The target was an archaeal inorganic diphosphatase.

Target sequence: MSQPLYVIGHQQPDTDAVCSALAYAWLKQSQEVDAVPARAGEVNPETQFVLNFWSVQTPPLLEDAATERLILVDHNEYSQTVPGAREAEIVEIVDHHRIGDVTTSNPIFFRNEPVGSTATILTHLYDEADEPIDSETAGLLLSGLLSDTVVLRSPTTTDTDRVVAERLAETAGVEIETYGKDLLQQKSKLGNKSPREMVLGDFKEFEFGSHHVGIGQVETVTPEAVLEQQAVVLAAMDDIVDEREFTTLLLLVTDLLDEDSTVLVAGDYTDTVADALDTTFTDQKAFLPGVMSRKKQVVPSLEDAFS

Starting minibinder sequence: MDKLHKEIITANHKGKQYRAFVFIRLENDGFYVKLTKYKGPVILDKKLPDDFDSYESVVEEMAKVFKKYIEENE

The two are predicted to dock like this:
């Protein structure tokens, strides 16, 4: 028999990537397409909690996609795609991120919407196909949606996400707030992460004009667990600044329950950062009320100030 | 694949309905079939014996295979 069509999320997959791969593969199967779900990396503790809760088997790892046929979900950049994707046939893309650098030899189905999760888009694709969403599929889609939107608290959340989440929760037989709290607890587990791992665990680098700026983020329900270690975290940040030659390095310690952040800063230009974020640093620390999204609430102001 | 036949089949067991999809390709040397449980594993993927003369006869055999699989695994 011919090779299947792999439905796959990005490397270092999050809950939306894994759950969207499963749900879209299952939609394709209902349409008599030989599609199977796959993952491009290990599932994280949040995703494992979701798969266990809904009694869904972890999709198999695809280590090398060369010569395979792919549907990409939740990403559209080669740097994020399964190894070998440049030598694969990409047949569809379903995503909610900016348009990246993936190219194809033929026209494809490309669905991209500015909503809070890929799972939101897939819920609509199920409707467009007249395919009912059963309780397990609703649970997976809801989990991807709630993970990406931080239980509808993130600034990336749209009205579409809210409507879809309510519908999925009803079908799945769960309450958004109760299930969402369980999900946030999994997302916030810090374990035995070193200070350096806290800074670099969710980390992005930027070139703003001539300045090299790093921004890490820790999302947690217990920000005190990070801030009690503030001195060693700042020391690690200083080391990273020197090692990678950053102009400025920030770590956002985001309180998922209070929906605020505390920012730690290292390097130079701290007055510029303070002005950009409308704050004042004391002992390399500042409070950012209402700030949860690095992309929407921090990066634009820093880019403007440093460019 | 002009010669690819596709079909969804069902099996009932202990009051629950299960689905599988069947892909059948007819080649010069006979029928090739892939049977996959919906949301589950590939149950069978092979060339069939020369005993089959139609897509319908293959689907009927795959329905039996799927029912037995469900009875043994659910």
């Amino acid at each position: 028999m011919s090779q299947p069509l792999y439905v796959i999320g990005h490397q270092q997959p999050d809950t939306d990537a894994v759950c969207s791969a499963l749900a879209y593969a299952w939609l394709k199967q209902s349409q008599e397409v030989d599609a199977v779900p796959a993952r491009a990396g290990e599932v994280n503790p949040e995703t494992q909690f979701v798969l266990n809760f809904w009694s869904v088997q972890t999709p198999p790892l695809l280590e090398d996609a060369a010569t395979e046929r792919l549907i990409l979900v939740d990403h559209n950049e080669y740097s994020q795609t399964v190894p070998g994707a440049r030598e694969a046939e990409i047949v569809e893309i379903v995503d909610h991120h900016r348009i990246g650098d993936v190219t194809t030899s033929n026209p494809i189905f490309f669905r991209n919407e500015p909503v809070g999760s890929t799972a939101t888009i897939l819920t609509h694709l199920y409707d467009e196909a007249d395919e009912p969403i059963d309780s397990e599929t609703a649970g997976l889609l809801l989990s991807g949606l709630l993970s990406d939107t931080v239980v509808l608290r993130s600034p990336t959340t749209t009205d579409t996400d809210r409507v879809v989440a309510e519908r999925l929760a009803e079908t799945a037989g769960v309450e958004i707030e109760t299930y969402g709290k369980d999900l946030l607890q999994q997302k916030s587990k810090l374990g035995n992460k070193s200070p350096r791992e806290m800074v670099l665990g969710d980390f992005k680098e930027f070139e703003f004009g001539s300045h090299h700026v790093g921004i890490g983020q820790v999302e947690t329900v217990t920000p005190e667990a990070v801030l009690e270690q503030q001195a060693v975290v700042l020391a690690a940040m200083d080391d990273i600044v020197d090692e990678r030659e950053f102009t400025t390095l920030l770590l956002l310690v985001t309180d998922l329950l209070d929906e605020d952040s505390t920012v730690l800063v290292a390097g130079d230009y701290t007055d510029t950062v303070a002005d950009a974020l409308d704050t004042t640093f004391t002992d390399q620390k500042a409070f950012l009320p209402g700030v949860m999204s690095r992309k929407k609430q921090v990066v634009p102001s820093l880019e403007d100030a440093f460019s | 694949m002009d010669k690819l036949h596709k079909e969804i089949i069902t099996a009932n067991h202990k009051g629950k309905q299960y689905r599988a999809f069947v892909f059948i390709r007819l080649e010069n040397d006979g029928f090739y079939v892939k049977l996959t449980k919906y949301k589950g594993p590939v149950i069978l993927d092979k060339k069939l014996p020369d005993d089959f003369d139609s897509y319908e006869s293959v689907v009927e055999e795959m329905a039996k295979v799927f029912k037995k699989y469900i009875e043994e695994n659910e």

All structures and effects on binding described here were computed, not measured.

Let's talk about the first round, which changed the binder's phenylalanine 23 to alanine. Its ring, on strand 2, had rested against target Glu32, Val33 and Asp34. The replacement was predicted to hurt binding badly, and the starting sequence remained the working design. No reliable binding pose emerged, probably because alanine's methyl group could not cover the surface the ring had covered.

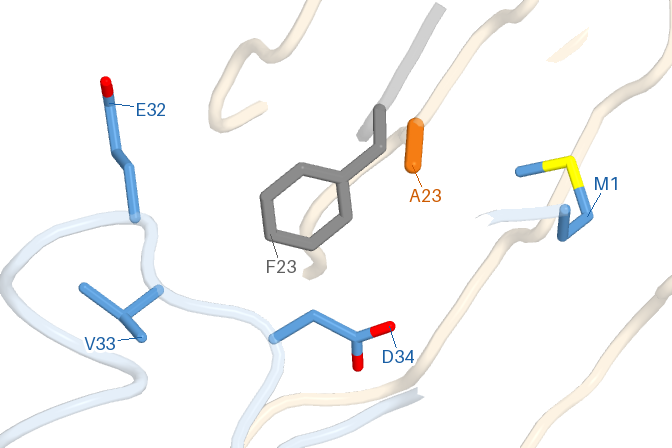
Binder phenylalanine 23 to alanine, with the old side chain in gray, the new one in orange, and target Met1, Glu32, Val33 and Asp34 in blue. Here and below, any dashes link polar atoms that lie close in one sampled model; the text follows the consensus of the predictions, so the two can differ.

Round two changed lysine 6 to tyrosine and lysine 34 to asparagine. Binder Lys6, on strand 1, had lain against target Glu32, while Lys34, on strand 3, had touched target Met1 and formed a salt bridge with target Asp34. Given this pair, the binder was expected to bind far worse, and neither was kept. Its placement became uncertain, plausibly because positive charges had been removed beside acidic target residues.

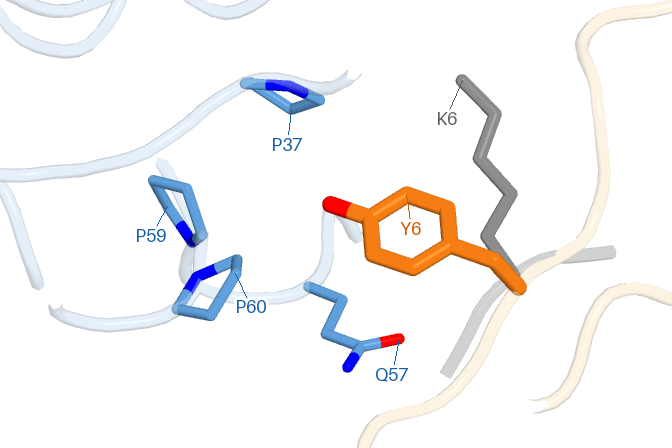
Binder lysine 6 to tyrosine, with the binders superimposed and target Pro37, Gln57, Pro59 and Pro60 drawn.

Round three combined lysine 6 to asparagine, isoleucine 8 to tyrosine and lysine 39 to isoleucine. On binder strand 1, Lys6 had touched target Glu32, and Ile8 target Ser30 and Glu32. From a binder loop, Lys39 had leaned on the target's Trp26, made a backbone hydrogen bond with Gln29, paired with Asp134 and hydrogen-bonded to Thr137. Our model estimated that the combination greatly diminished binding, so it was dropped. It gave no trustworthy pose, and no single replacement could be blamed.

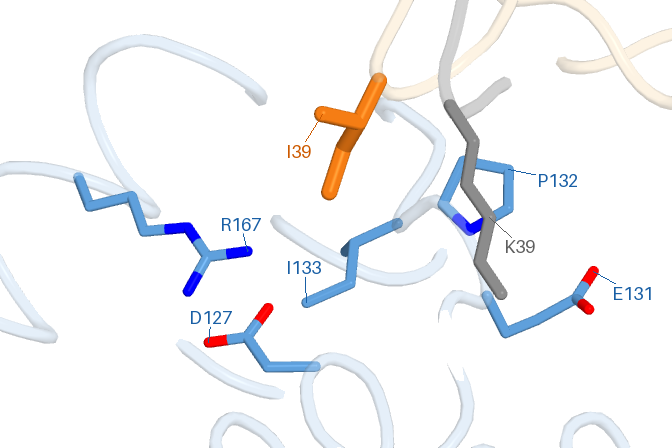
Binder lysine 39 to isoleucine, with the binders superimposed and target Asp127, Glu131, Pro132, Ile133 and Arg167 drawn.

Round four changed only lysine 39 to valine, at the loop position that had met target Trp26, Gln29, Asp134 and Thr137. This change sharply decreased the binder's predicted affinity and was discarded. The complex could not be modelled with confidence. Valine is short and uncharged, so it probably could neither stretch along the tryptophan nor replace the ammonium group's polar bonds.

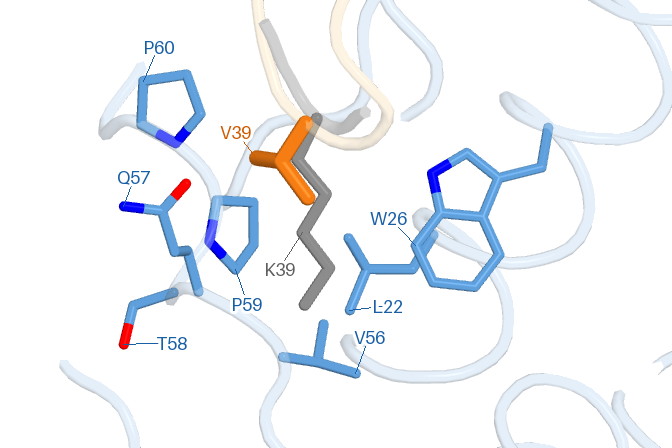
Binder lysine 39 to valine, with the binders superimposed and target residues including Leu22, Trp26, Val56 and Gln57 drawn.

Round five swapped charges, taking glutamate 7 to arginine and lysine 34 to glutamate. Binder Glu7, on strand 1, had only grazed target Glu32, whereas Lys34 had engaged target Met1 and Asp34. By the prediction, the pair probably impaired binding severely, and the working design stood. No dependable pose was found. Repulsion between the new glutamate and target Asp34 was a reasonable suspect, though the arginine could have contributed.

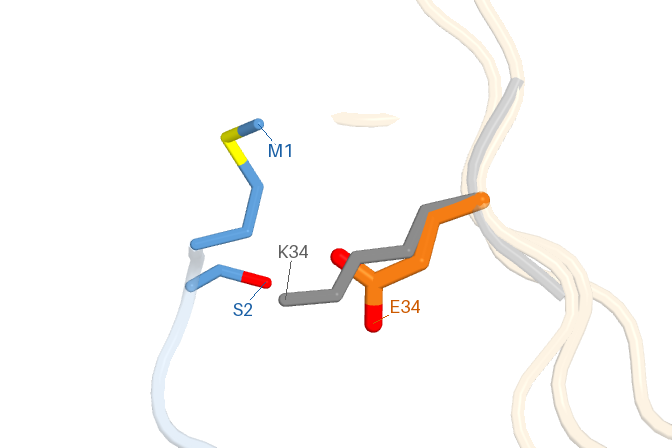
Binder lysine 34 to glutamate, with the binders superimposed and target Met1 and Ser2 drawn.

Consider round six, which changed lysine 6 to arginine where the binder had lain against target Glu32. It was predicted to hurt binding greatly and was set aside. The pose became unreliable even though the positive charge was preserved, suggesting that lysine's slender, flexible shape mattered too.

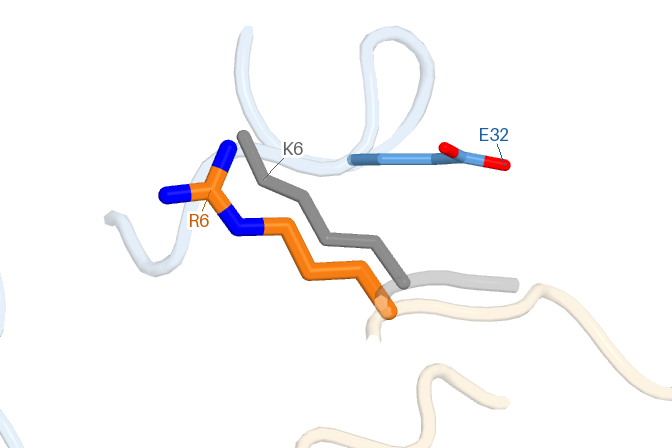
Binder lysine 6 to arginine, shown with target Glu32.

Round seven changed isoleucine 8 to valine and phenylalanine 21 to glutamate. Binder Ile8 had contacted target Ser30 and Glu32, and Phe21, on strand 2, had covered target Gln29. With these replacements, the binder was expected to bind much worse, so both were dropped. It could not be placed convincingly. Putting a carboxylate where a ring had packed may have been costly, since charged groups resist losing their water, but the valine's share was unknown.

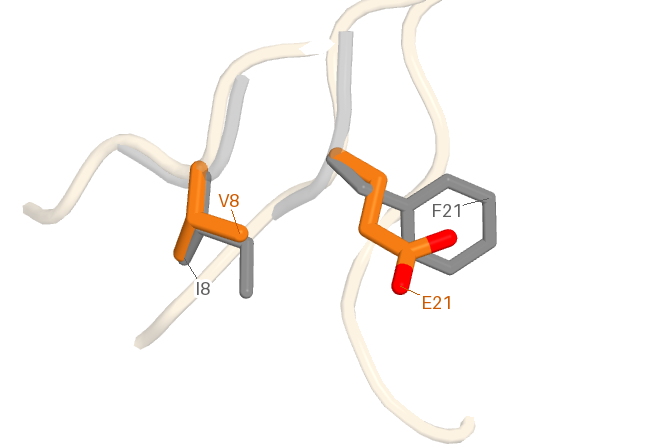
Binder isoleucine 8 to valine and phenylalanine 21 to glutamate, with the binders superimposed.

Round eight changed lysine 6 to histidine, again at the binder's contact with target Glu32. Our model estimated that this diminished binding steeply, and lysine stayed. No credible pose resulted. Histidine is shorter and mostly neutral, so together with the arginine result, this suggested a preference for lysine's particular mix of reach, shape and charge.

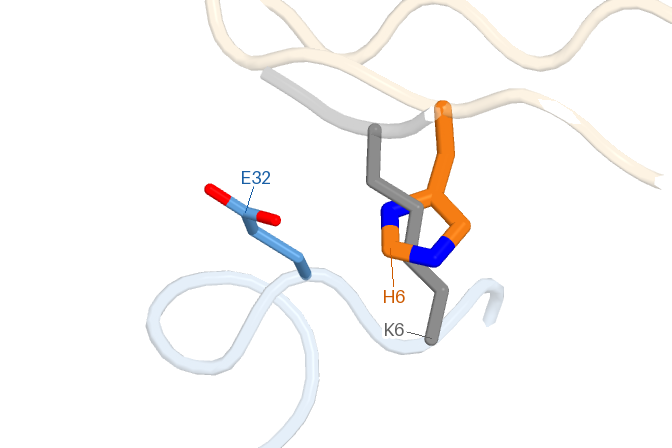
Binder lysine 6 to histidine, shown with target Glu32.

Round nine changed alanine 20 to glycine, at a position on binder strand 2 with no consistent target contact. The change increased the binder's predicted affinity and entered the working design. Gly20 made no lasting contact either, so the contacts did not explain the gain.

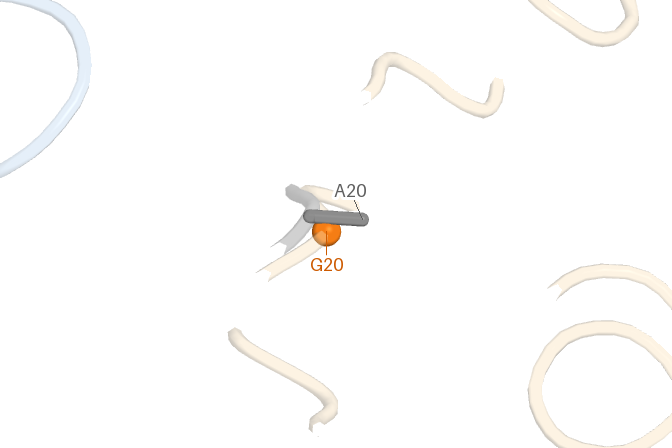
Binder alanine 20 to glycine, with no target residue near enough to draw.

Round ten changed phenylalanine 21 to leucine and threonine 36 to leucine. In the working design, Phe21 had rested on target Gln29 and Ser30, while Thr36, on strand 3, had no regular partner on the target. The pair probably improved binding greatly, according to the prediction, and both were carried forward. Both leucines now pressed against target Gln29. They may have formed a snug nonpolar surface around the glutamine's methylene groups, although neither was tested alone.

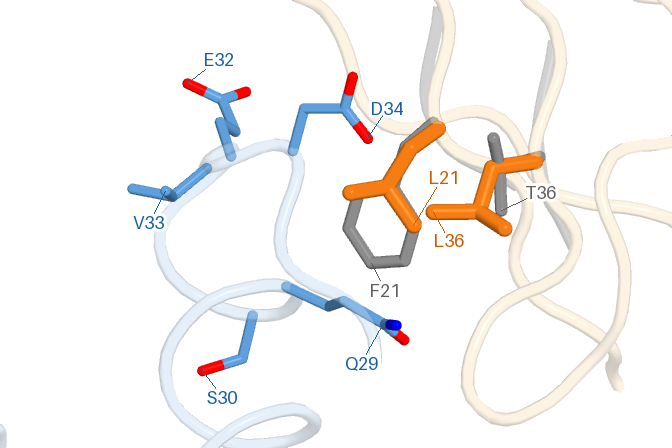
Binder phenylalanine 21 to leucine and threonine 36 to leucine, shown with target Gln29, Ser30, Glu32, Val33 and Asp34.

Let's turn to round eleven, which changed lysine 46 to glutamate on strand 4 and glutamate 74 to lysine at the binder's C-terminus. Neither old residue had held a stable contact with the target. The pair was predicted to hurt binding badly and was rejected. The new residues also lacked stable contacts, yet the binder adopted a different pose. Longer-range electrostatics may have been involved, but direct contacts offered no explanation.

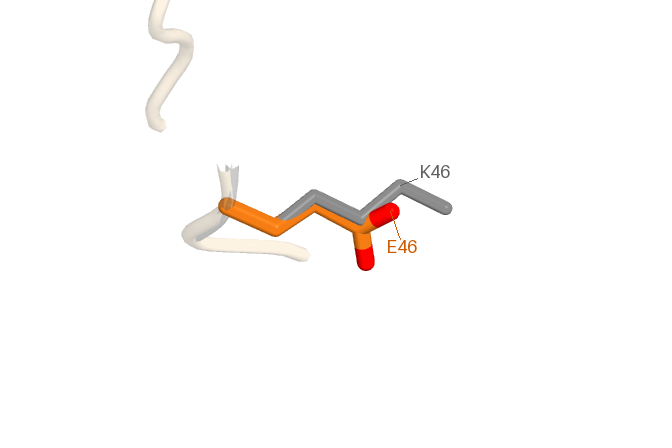
Binder lysine 46 to glutamate, with the binders superimposed.

Round twelve tried glutamate 74 to lysine by itself, at the same unengaged end of the binder. Given only this replacement, the binder was expected to bind about as well as before, and the working design kept Glu74. Lys74 found no steady partner. This pointed to the position 46 replacement, alone or in combination, as the source of the previous round's loss.

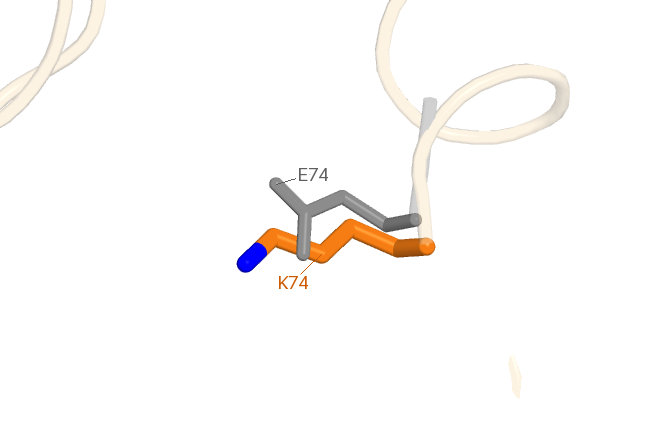
Binder glutamate 74 to lysine, with no target residue near enough to draw.

Round thirteen brought leucine 4 to glutamate, isoleucine 8 to threonine and glycine 30 to aspartate. On binder strand 1, Leu4 had just brushed target Met1 and Ile8 had lain against target Glu32, while Gly30, on strand 3, had no persistent target contact. Our model estimated that the set boosted binding, and all three joined the working design. Thr8 now hydrogen-bonded to target Glu32, through both backbone and side-chain interactions, while binder Glu4 and Asp30 made no steady contact. Binder Leu21 also gained contact with target Glu32, and binder Tyr38 with target Ser30. Threonine keeps the branched shape that suits a strand and adds a hydroxyl that suits glutamate, making it a plausible contributor, though its effect was not isolated.

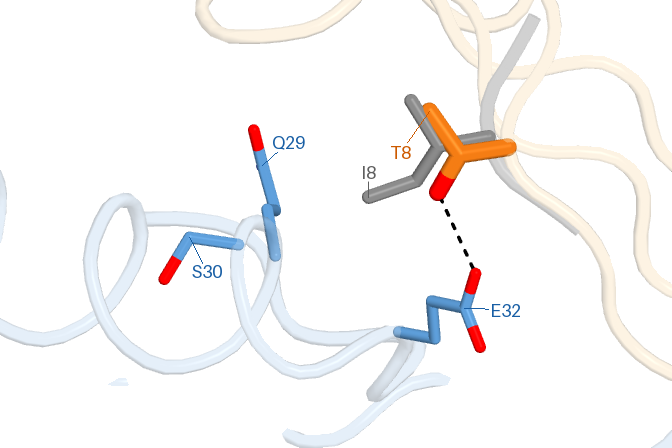
Binder isoleucine 8 to threonine, shown with target Gln29, Ser30 and Glu32.

Round fourteen changed leucine 21 to isoleucine and lysine 34 to leucine. Binder Leu21 had touched target Gln29 and Glu32, and Lys34 had lain against target Met1 and Asp34, forming a salt bridge with the latter. These changes greatly decreased the binder's computed affinity and were not kept. No pose could be trusted. Losing the salt bridge was one likely cause, and isoleucine's branch near the backbone may also have fitted poorly.

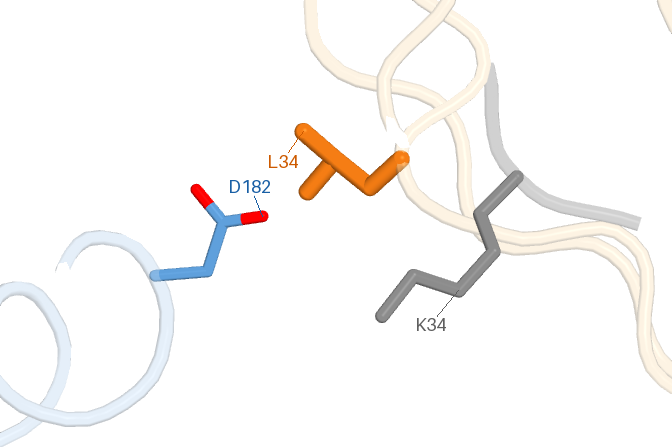
Binder lysine 34 to leucine, with the binders superimposed and target Asp182 drawn.

Round fifteen changed phenylalanine 23 to valine, where the binder's ring had spanned target Glu32, Val33 and Asp34. As modelled, this probably impaired binding severely, so phenylalanine stayed. Val23 reached only target Asp34, and binder Leu21 lost its contact with target Gln29. Like alanine, valine seemed too small to cover this stretch, and here the disturbance spread to a neighbor.

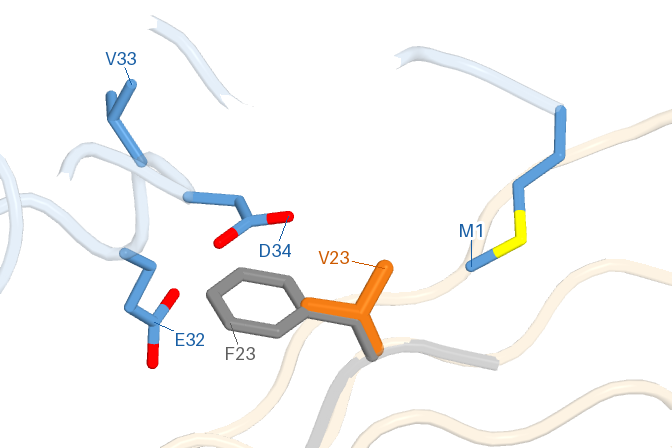
Binder phenylalanine 23 to valine, shown with target Met1, Glu32, Val33 and Asp34.

Let's talk about round sixteen, which changed lysine 34 to tyrosine and lysine 39 to valine. Binder Lys34 had engaged target Met1 and Asp34, while Lys39 had formed salt bridges with target Asp134 and Glu136 alongside its contacts with Trp26, Gln29 and Thr137. The pair was predicted to hurt binding heavily and was discarded. The binder's position was left uncertain. Valine at 39 had already been damaging alone, and removing both charges presumably left these acidic sites without partners.

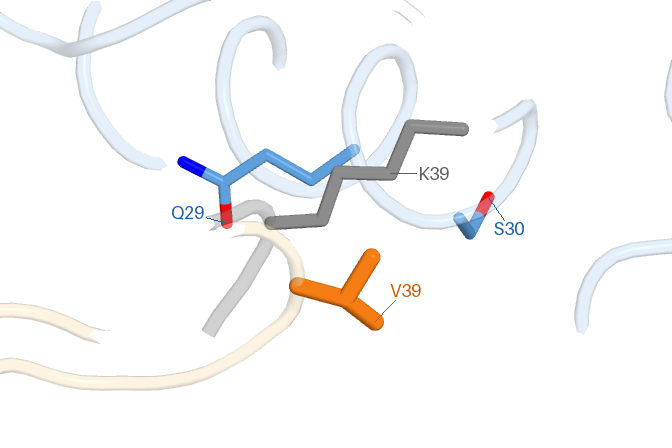
Binder lysine 39 to valine, with the binders superimposed and target Gln29 and Ser30 drawn.

The best design overall was the working design from round thirteen, which had a confidently modelled interface and was predicted to bind far better than the start. It carried leucine 4 to glutamate, isoleucine 8 to threonine, alanine 20 to glycine, phenylalanine 21 to leucine, glycine 30 to aspartate and threonine 36 to leucine.

Final sequence: MDKEHKETITANHKGKQYRGLVFIRLENDDFYVKLLKYKGPVILDKKLPDDFDSYESVVEEMAKVFKKYIEENE

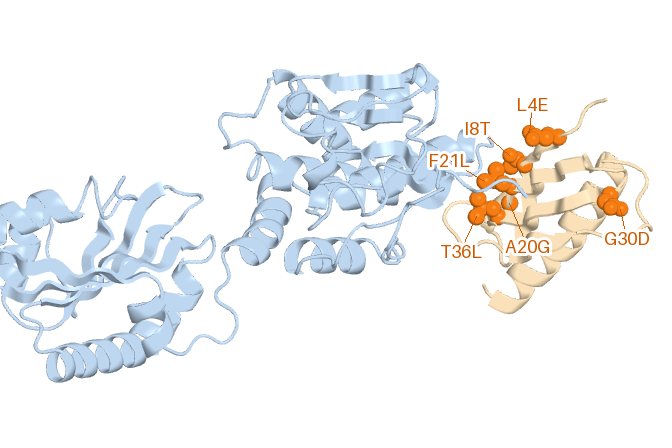
The whole final complex, with the target in pale blue, the binder in pale orange and side chains that differ from the start as orange spheres.

Taken together, the predictions favored a binder that covered the target from Gln29 to Asp34 and met the surrounding acidic residues with positive charge. At the center, they favored a large aromatic side chain at binder position 23 and leucines at 21 and 36 against target Gln29. Beside target Glu32, they favored lysine at 6 and a hydrogen-bonding threonine at 8. Binder Lys34 paired with target Asp34, and binder Lys39 lay against target Trp26 while reaching Asp134, Glu136 and Thr137. The evidence for positions 8, 21, 34 and 36 came only from combined replacements. Other binder contacts went untested: Arg19 with target Glu131, Tyr38 with target Trp26, Gln29 and Ser30, and Arg25 and Asp45 with target Met1.

In the binder, the predictions disfavored shrinking Phe23, giving position 39 a short nonpolar side chain, and replacing Lys6, even with arginine. They also went against every combination that removed Lys34, put glutamate or isoleucine at 21, or put glutamate at 46.